User: The target is a phosphotransferase from Kribbella, or possibly one domain of it: MVAHRNKLLTAVETLPRARCHLDLWVSNVIRRPTGEIALLDWAFTGDGAMGEDIGNHIPDAVFDLFWPAEHMRELAETCIEGYLEGLHEAGWRGDPSQVRLAVMASGVKYAWLLPGLLARASDKSHKAYHQEADSQHLFQQRGLALAFVADWCSQALDQL

The starting minibinder is: NENILALLLGLLKNGNRDLFLELFDDIMDDEEYKERFKKVLKLFKELYDEYKDSDDEQIKELIKVIKKIIEKYQ

Folding the sequences together gives this model.
């Protein structure tokens, strides 16, 4: 996966580019009383692939327990379809499969969290930070999320 | 440790056995992670000893995968 990681990251750099938020997690998304959605904290804005923000958002939502891992597919499908609709409404007429590839390939950075997550899960000196039951749920959900993004990486590699 | 078990059971539940093994093989090829992986193998041996006689079918499946990793990389 080191060679696969570099291959995926290189491929993302060749996909259609846009100005991306690049820090799009649940705490940076606010629904206004009028029903409108606002994005906060554009400090990390930069060049990225169309779909990269979505690919980061979905695993982050589960890793922080904002969304149950068992519904990641539904979240991903909903976010991707909404993003593509927004691109079309804004005048973009490119190939949606390139956006989907960017979403899936962006998941590679989460697959590499496995060794660090195993180390944190074994840290007996910090069990009081999270109640043991809450910690087991947290790590179970992260395991489910890692399986999901590993499958994304496999699908993306098949398209290269 | 029950947190390690929870993480690995989550990882195995929706992925197939081959995907789990491929992830571990790829991490083993990464020089940056070799030191962390030695600690992980030690944890896997402890987990195997603790849960090898479990009646739970998901834990049995996990233990089979862990045993393969221990045998391959020890």
């Amino acid at each position: 996966m080191v060679a696969h990681r570099n291959k995926l990251l290189t491929a993302v750099e060749t996909l259609p580019r846009a100005r991306c938020h690049l820090d799009l997690w649940v705490s940076n998304v606010i629904r206004r009383p009028t029903g409108e959605i606002a994005l906060l904290d554009w400090a990390f804005t930069g060049d990225g692939a169309m779909g990269e923000d979505i690919g980061n958002h979905i695993p982050d939502a589960v890793f922080d327990l904002f969304w149950p891992a068992e519904h990641m597919r539904e979240l991903a499908e909903t976010c991707i379809e909404g993003y593509l609709e927004g691109l079309h409404e804004a005048g973009w007429r490119g190939d949606p499969s390139q956006v989907r590839l960017a979403v899936m390939a962006s998941g590679v950075k989460y697959a590499w969290l496995l060794p660090g997550l195993l180390a944190r899960a074994s840290d007996k000196s910090h069990k009081a930070y999270h109640q043991e039951a809450d910690s087991q749920h947290l790590f179970q959900q992260r395991g489910l999320a890692l399986a999901f993004v590993a499958d994304w990486c496999s699908q993306a590699l098949d398209q290269l | 440790n029950e947190n390690i078990l929870a993480l690995l059971l989550g990882l195995l539940k929706n992925g197939n056995r081959d995907l789990f093994l491929e992830l571990f093989d790829d991490i083993m090829d990464d020089e940056e992670y070799k030191e962390r992986f030695k600690k992980v193998l030690k944890l896997f041996k402890e987990l195997y000893d603790e849960y090898k006689d479990s009646d739970d079918e998901q834990i049995k499946e996990l233990i089979k995968v862990i045993k393969k990793i221990i045998e391959k990389y020890q």

Expert: All structures and binding effects here are computed predictions, so experiments might show something different.

User: The binder's Asn1 grazes the target's Lys124, and Leu43 grazes its Leu118 and Ser122. With serine in place of Asn1 and glutamate in place of Leu43, how does predicted binding compare?

Expert: It is predicted to be better, and this becomes the best design so far. Glu43 rests against the target's Ser122, while Ser1 only brushes Ala121. A polar side chain may suit the serine's surroundings better than leucine, though either replacement could be responsible.

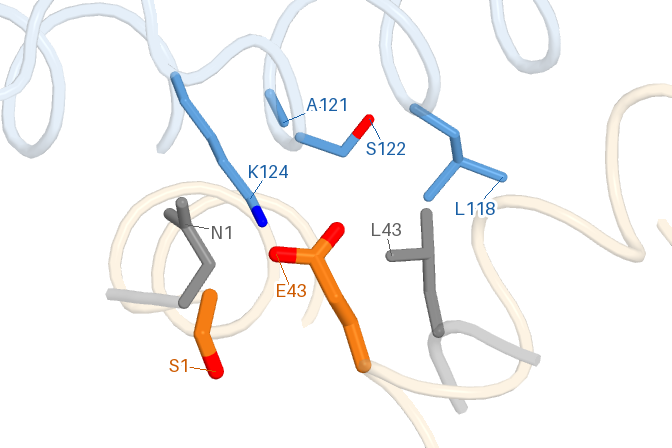
Ser1 and Glu43 near the target's Leu118, Ala121, Ser122 and Lys124, with old side chains gray, new ones orange and target residues blue. Only one of the repeated predictions is pictured each time, with dashes for its possible hydrogen bonds; the text follows the consensus of the predictions, so the two can differ.

User: Asn16 skims the target's Ala147, and Phe44 lies against its Leu118. Is a variant with lysine in place of Asn16 and arginine in place of Phe44 predicted to bind more strongly?

Expert: No, it is predicted to bind far more weakly and is set aside. No reliable bound arrangement emerges. Putting a charge beside the greasy leucine is a plausible cause.

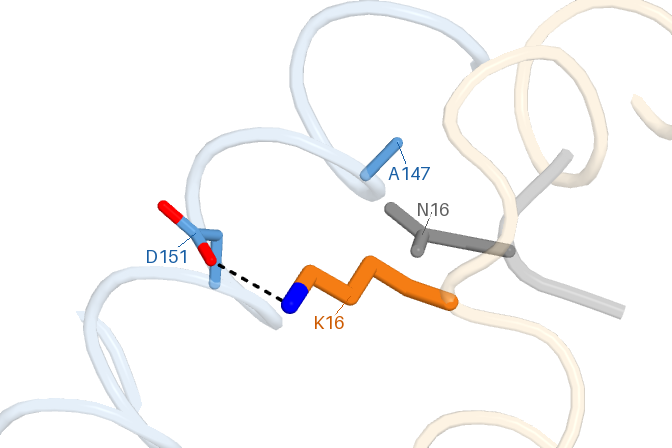
Lysine in place of Asn16, with the target's Ala147 and Asp151.

User: Glu2 touches the target's Gln136, and Leu23 its Ala111 and Leu114. Suppose the binder had proline in place of Glu2 and methionine in place of Leu23. What would happen?

Expert: Little change is expected, so neither is kept. Both retain their contacts, and Met23 also reaches the target's Met1. Proline is often tolerated at the start of a helix, which may apply here.

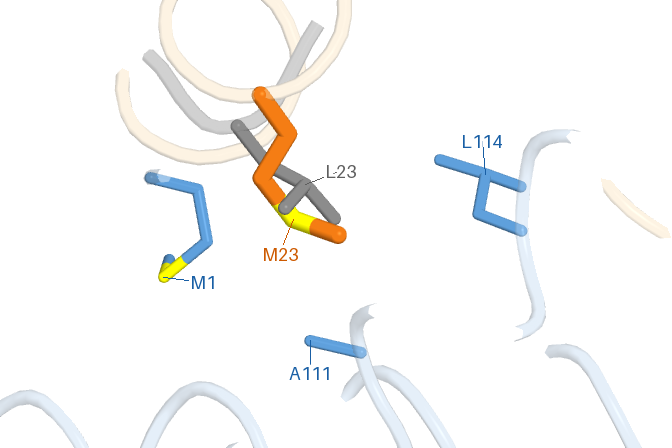
Methionine in place of Leu23, with the target's Met1, Ala111 and Leu114.

User: Asn3 sits against the target's Ala121, Ser135 and Phe139 and hydrogen-bonds to its Gln136 backbone, while Tyr33 touches its Pro115. With isoleucine in place of each, is modelled binding tighter or looser?

Expert: Much looser in the prediction, so both are dropped. Ile33 adds contact with the target's Trp112. Ile3 keeps the same neighbors but cannot form the hydrogen bond, which may explain the loss.

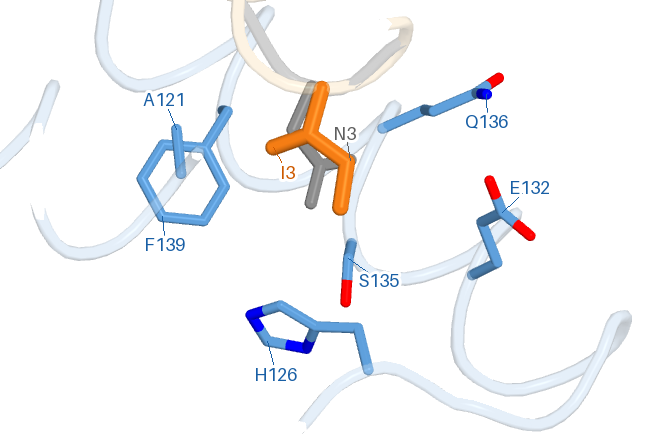
Isoleucine in place of Asn3, with the target's Ala121, Ser135, Gln136 and Phe139.

User: Ile4 meets the target's Ala121 and Ser122, and Tyr33 its Pro115. Do glutamine in place of Ile4 and phenylalanine in place of Tyr33 strengthen or weaken the modelled complex?

Expert: They are predicted to weaken it and are not kept. Gln4 adds a hydrogen bond to the target's Leu118 backbone, and Phe33 shifts from Pro115 to Trp112. These contacts don't explain the decline.

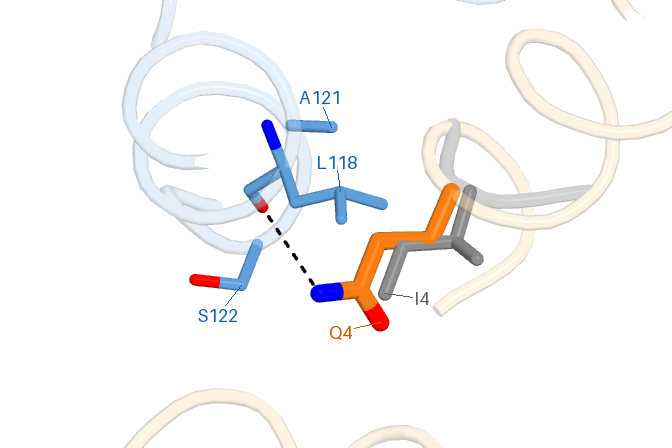
Glutamine in place of Ile4, with the target's Leu118, Ala121 and Ser122.

User: Asn3 bonds to the target's Gln136 backbone, and Leu7 nestles against its Leu117, Leu118 and Phe139. With serine in place of Asn3 and isoleucine in place of Leu7, is the binder expected to lose grip?

Expert: Yes, its predicted grip loosens greatly, and the variant is discarded. Ile7 keeps those partners, but Ser3 loses the hydrogen bond and its contact with the target's Ser135. Serine may be too short, and isoleucine's early branching may also fit the helix poorly.

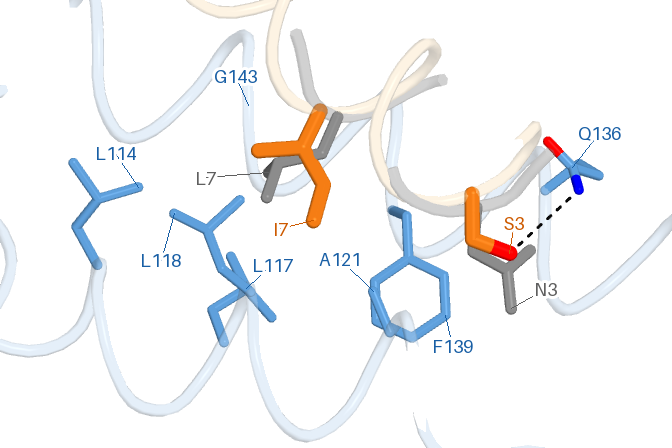
Ser3 and Ile7, with the target's Leu117, Leu118, Ala121, Gln136 and Phe139.

User: Tyr33 touches the target's Pro115, and Phe44 its Leu118. How does the binder fare with histidine in place of Tyr33 and glutamine in place of Phe44?

Expert: It is predicted to bind far worse, so both originals stay. His33 gains a hydrogen bond to the target's Trp112, but Gln44 hardly reaches Leu118. Losing that nonpolar cover probably matters, as it may have with arginine.

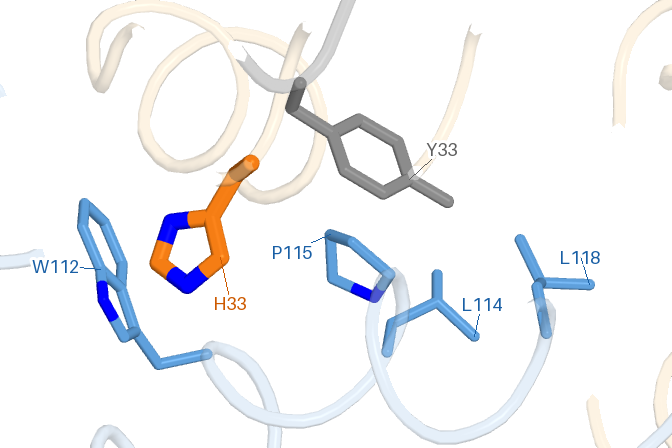
Histidine in place of Tyr33, with the target's Trp112, Leu114, Pro115 and Leu118.

User: Leu19 contacts the target's Ala150, and Phe44 its Leu118. Is predicted binding stronger with phenylalanine in place of Leu19 and tyrosine in place of Phe44?

Expert: No, it is modelled as weaker, and neither is kept. Phe19 also reaches the target's Cys153, and Tyr44 still covers Leu118. No loss of contact at either position explains this, but the rigid ring at 19 or the hydroxyl at 44 may fit poorly.

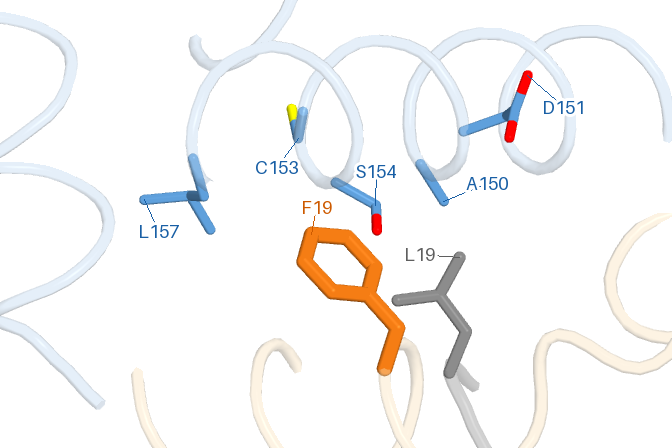
Phenylalanine in place of Leu19, with the target's Ala150, Cys153 and Ser154.

User: Leu11 lies against the target's Gly143 and Leu146, and Leu19 against its Ala150. What would methionine in place of each do?

Expert: Binding is expected to improve, making this the best design so far. Met11 keeps its partners and forms a backbone-to-backbone hydrogen bond with the target's Gly143. Met19 extends across Ala150, Cys153, Ser154 and Leu157. Flexible nonpolar chains may follow this helix's surface better, though their separate contributions are unknown.

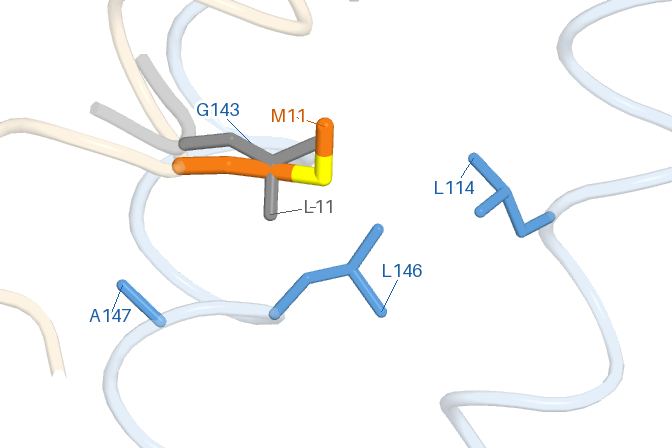
Methionine in place of Leu11, with the target's Leu114, Gly143, Leu146 and Ala147.

User: Asn3 now hydrogen-bonds to the target's Ser135 and Ala121 backbone, while Asn16 skims its Ala147, Ala150 and Asp151. Do methionine in place of Asn3 and tryptophan in place of Asn16 tighten or loosen predicted binding?

Expert: They are expected to loosen it sharply and are dropped. The binder finds no dependable position on the target. Methionine cannot supply asparagine's hydrogen bonds, and tryptophan may be too bulky.

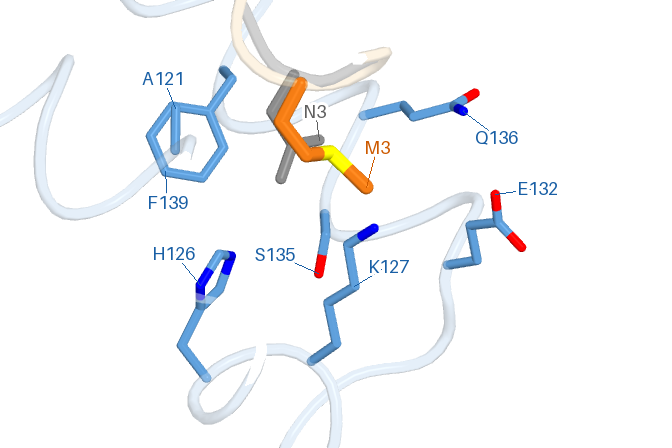
Methionine in place of Asn3, with the target's Ala121, Ser135, Gln136 and Phe139.

User: Phe20 touches the target's Leu114 and Ala150, and Tyr33 its Trp112 and Pro115. Do leucine in place of Phe20 and aspartate in place of Tyr33 strengthen or weaken the modelled complex?

Expert: Neither, in the prediction, so the best design so far stands. Leu20 makes no lasting contact, and Asp33 touches only the target's Pro115. Both rings may be dispensable, or a new hydrogen bond from the binder's Asn14 to the target's Leu144 backbone may compensate.

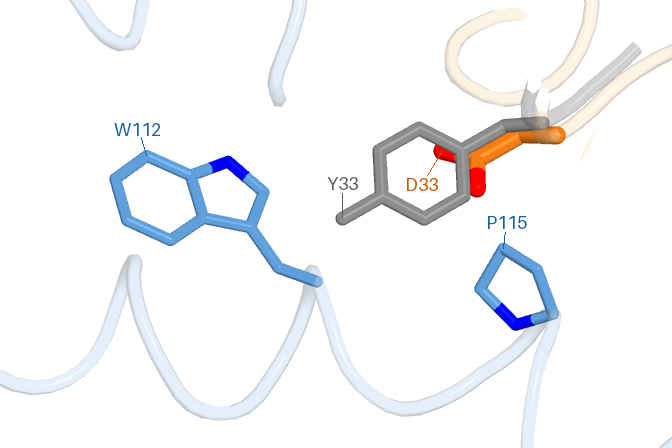
Aspartate in place of Tyr33, with the target's Trp112 and Pro115.

User: Lys13 leans on the target's Leu144, and Phe24 on its Leu114. Are glutamine in place of Lys13 and valine in place of Phe24 expected to cost the binder grip?

Expert: No, its predicted grip tightens, and this becomes the best design so far. Gln13 keeps the leucine contact and hydrogen-bonds to the target's Gln140. Val24 scarcely touches Leu114, while the binder's Asp26 gains a hydrogen bond to the target's His4. The new bonds may help, and the smaller valine may let its helix settle differently.

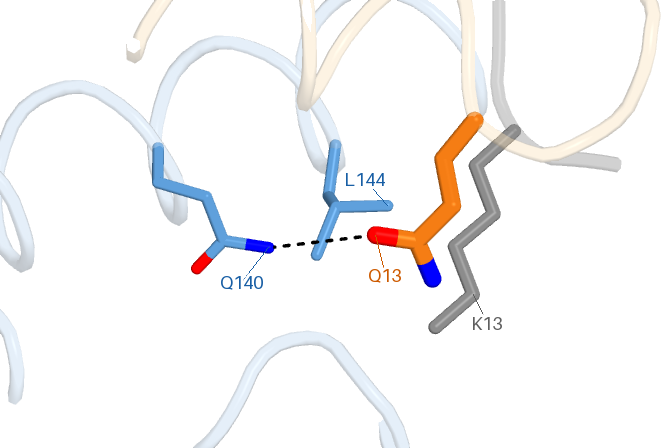
Glutamine in place of Lys13, with the target's Gln140 and Leu144.

User: Leu23 contacts the target's Ala111, Trp112 and Leu114, while Glu31 has no lasting partner there. How does computed binding compare with methionine in place of each?

Expert: It is predicted to be far worse, so neither is kept. Met23 loses the target's Trp112, Met31 finds no partner, and the binder's Gln13 loses its hydrogen bond. Met23 appeared in a neutral variant earlier, so the cause may be the exposed methionine at 31 or the changed surroundings of 23.

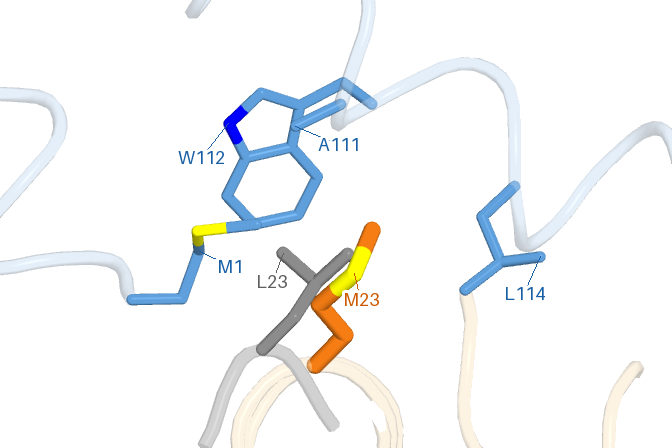
Methionine in place of Leu23, with the target's Met1, Ala111, Trp112 and Leu114.

User: Met11 touches the target's Gly143 and Leu146, and Tyr33 its Trp112. Is predicted binding stronger with isoleucine in place of Met11 and aspartate in place of Tyr33?

Expert: No, it is computed to be weaker, and both are dropped. Ile11 no longer reaches the target's Leu146, and Asp33 touches Pro115 instead of Trp112. Since Asp33 was tolerated in another pairing, isoleucine's shorter reach is the likelier cause.

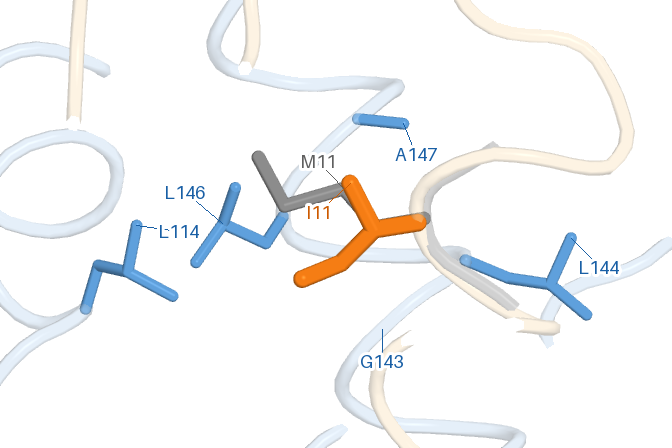
Isoleucine in place of Met11, with the target's Gly143, Leu144 and Leu146.

User: Ile4 meets the target's Ala121 and Ser122, and Val40 its Leu118. Suppose there were methionine in place of Ile4 and isoleucine in place of Val40?

Expert: Binding is expected to change little, so the originals stay. Met4 shifts to the target's Leu118, and Ile40 adds Ala119. This patch seems to accept several nonpolar shapes.

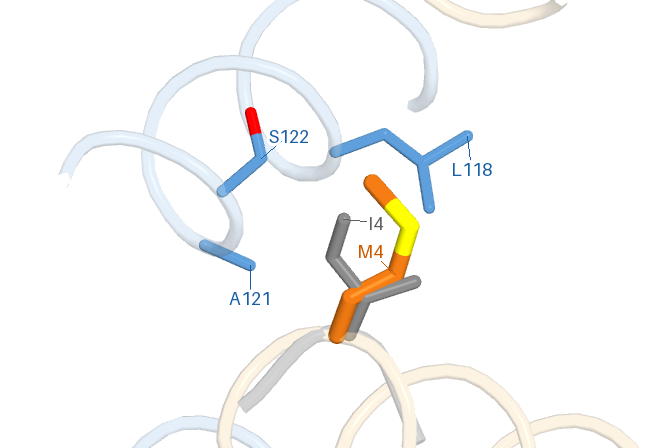
Methionine in place of Ile4, with the target's Leu118, Ala121 and Ser122.

User: Ile27 sits against the target's Trp112, Leu114 and Pro115. With valine in place of Ile27, and again methionine in place of Ile4, is predicted binding tighter or looser?

Expert: Much looser, as modelled, and the variant is set aside. Met4 touches the target's Leu118, Ala121 and Ser122, but Val27 retains only Pro115. Met4 was just tolerated, which suggests that valine, one carbon shorter than isoleucine, underfills this spot.

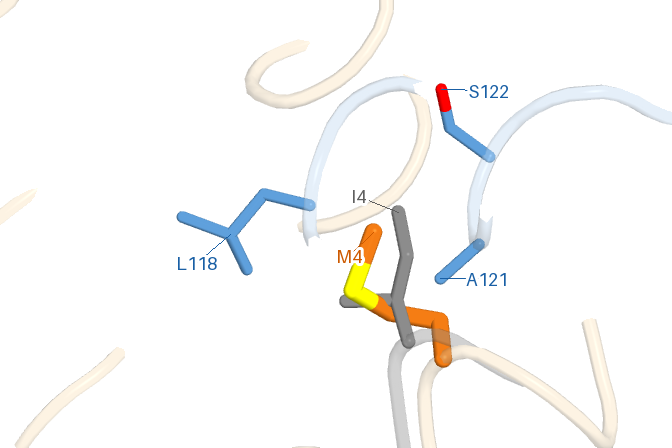
Methionine in place of Ile4, beside the target's Leu118, Ala121 and Ser122.

User: Glu22 has no lasting target contact. Does methionine in place of Glu22, with the same valine in place of Ile27, strengthen or weaken the modelled complex?

Expert: It is predicted to weaken it greatly, so neither is kept. Met22 reaches the target's His4, but Val27 again misses Leu114. Two large losses sharing this valine point toward a need for isoleucine's reach.

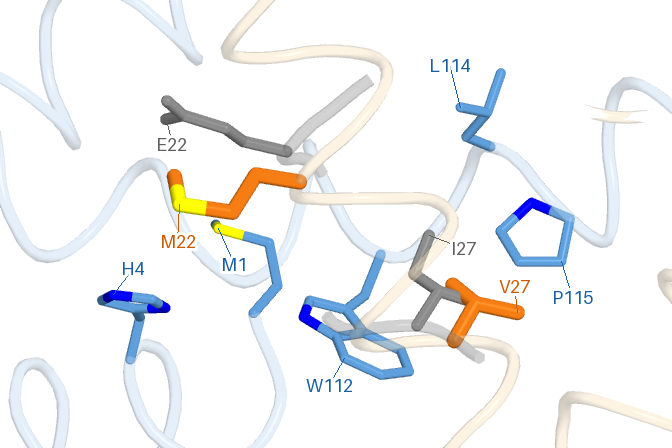
Met22 and Val27, with the target's His4, Trp112, Leu114 and Pro115.

User: Leu7 touches the target's Leu117, Phe139 and Gly143, and Leu23 its Ala111, Trp112 and Leu114. Are valine in place of Leu7 and phenylalanine in place of Leu23 expected to cost grip?

Expert: Yes, the predicted grip loosens greatly, and both are dropped. Val7 trades the target's Gly143 for Leu118, and Phe23 trades Trp112 for Val2. The binder's Asn3 also loses its bond to the target's Gln136 backbone. Like isoleucine, valine branches close to the backbone and may disturb the first helix, though Phe23 could contribute.

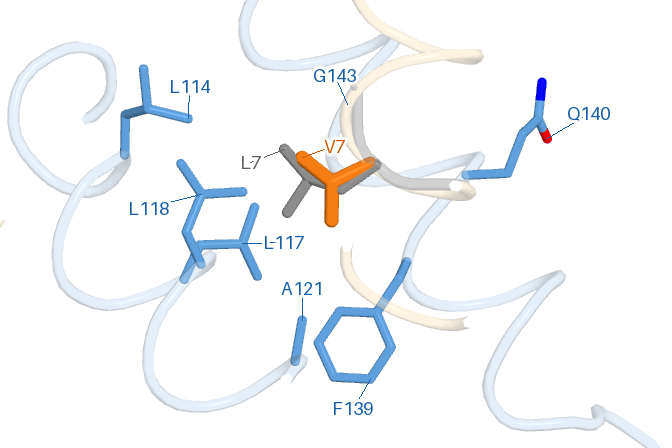
Valine in place of Leu7, with the target's Leu117, Leu118, Phe139 and Gly143.

User: Which design is best overall?

Expert: The one carrying Ser1, Met11, Gln13, Met19, Val24 and Glu43, which is predicted to bind far better than the start, with a confidently modelled interface: SENILALLLGMLQNGNRDMFLELVDDIMDDEEYKERFKKVLKEFKELYDEYKDSDDEQIKELIKVIKKIIEKYQ

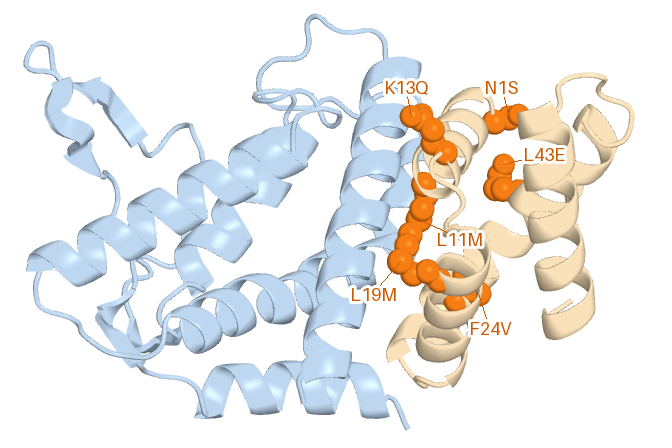
The final complex, with the target pale blue, the binder pale orange and the changed side chains as orange spheres.

User: What does this target want from a binder?

Expert: The predictions favor nonpolar cover for its helices. The binder's Leu7 meets the target's Leu117 and Phe139, Leu23 and Ile27 gather around the target's Trp112 and Leu114, and Phe37, Val40 and Phe44 cover the target's Leu118. Flexible methionines at 11 and 19 suit the target's stretch from Gly143 to Asp151.

They also favor well-placed polar groups: Asn3 bonding to the target's Ser135 and Gln136 backbone, Gln13 to its Gln140, and Asp26 to its His4.

Replacements always came in pairs, so individual effects are inferred. Still, the predictions argue against replacing Asn3, enlarging Asn16, shortening Ile27, using side chains that branch near the backbone at 7 or 11, or adding polarity at 44.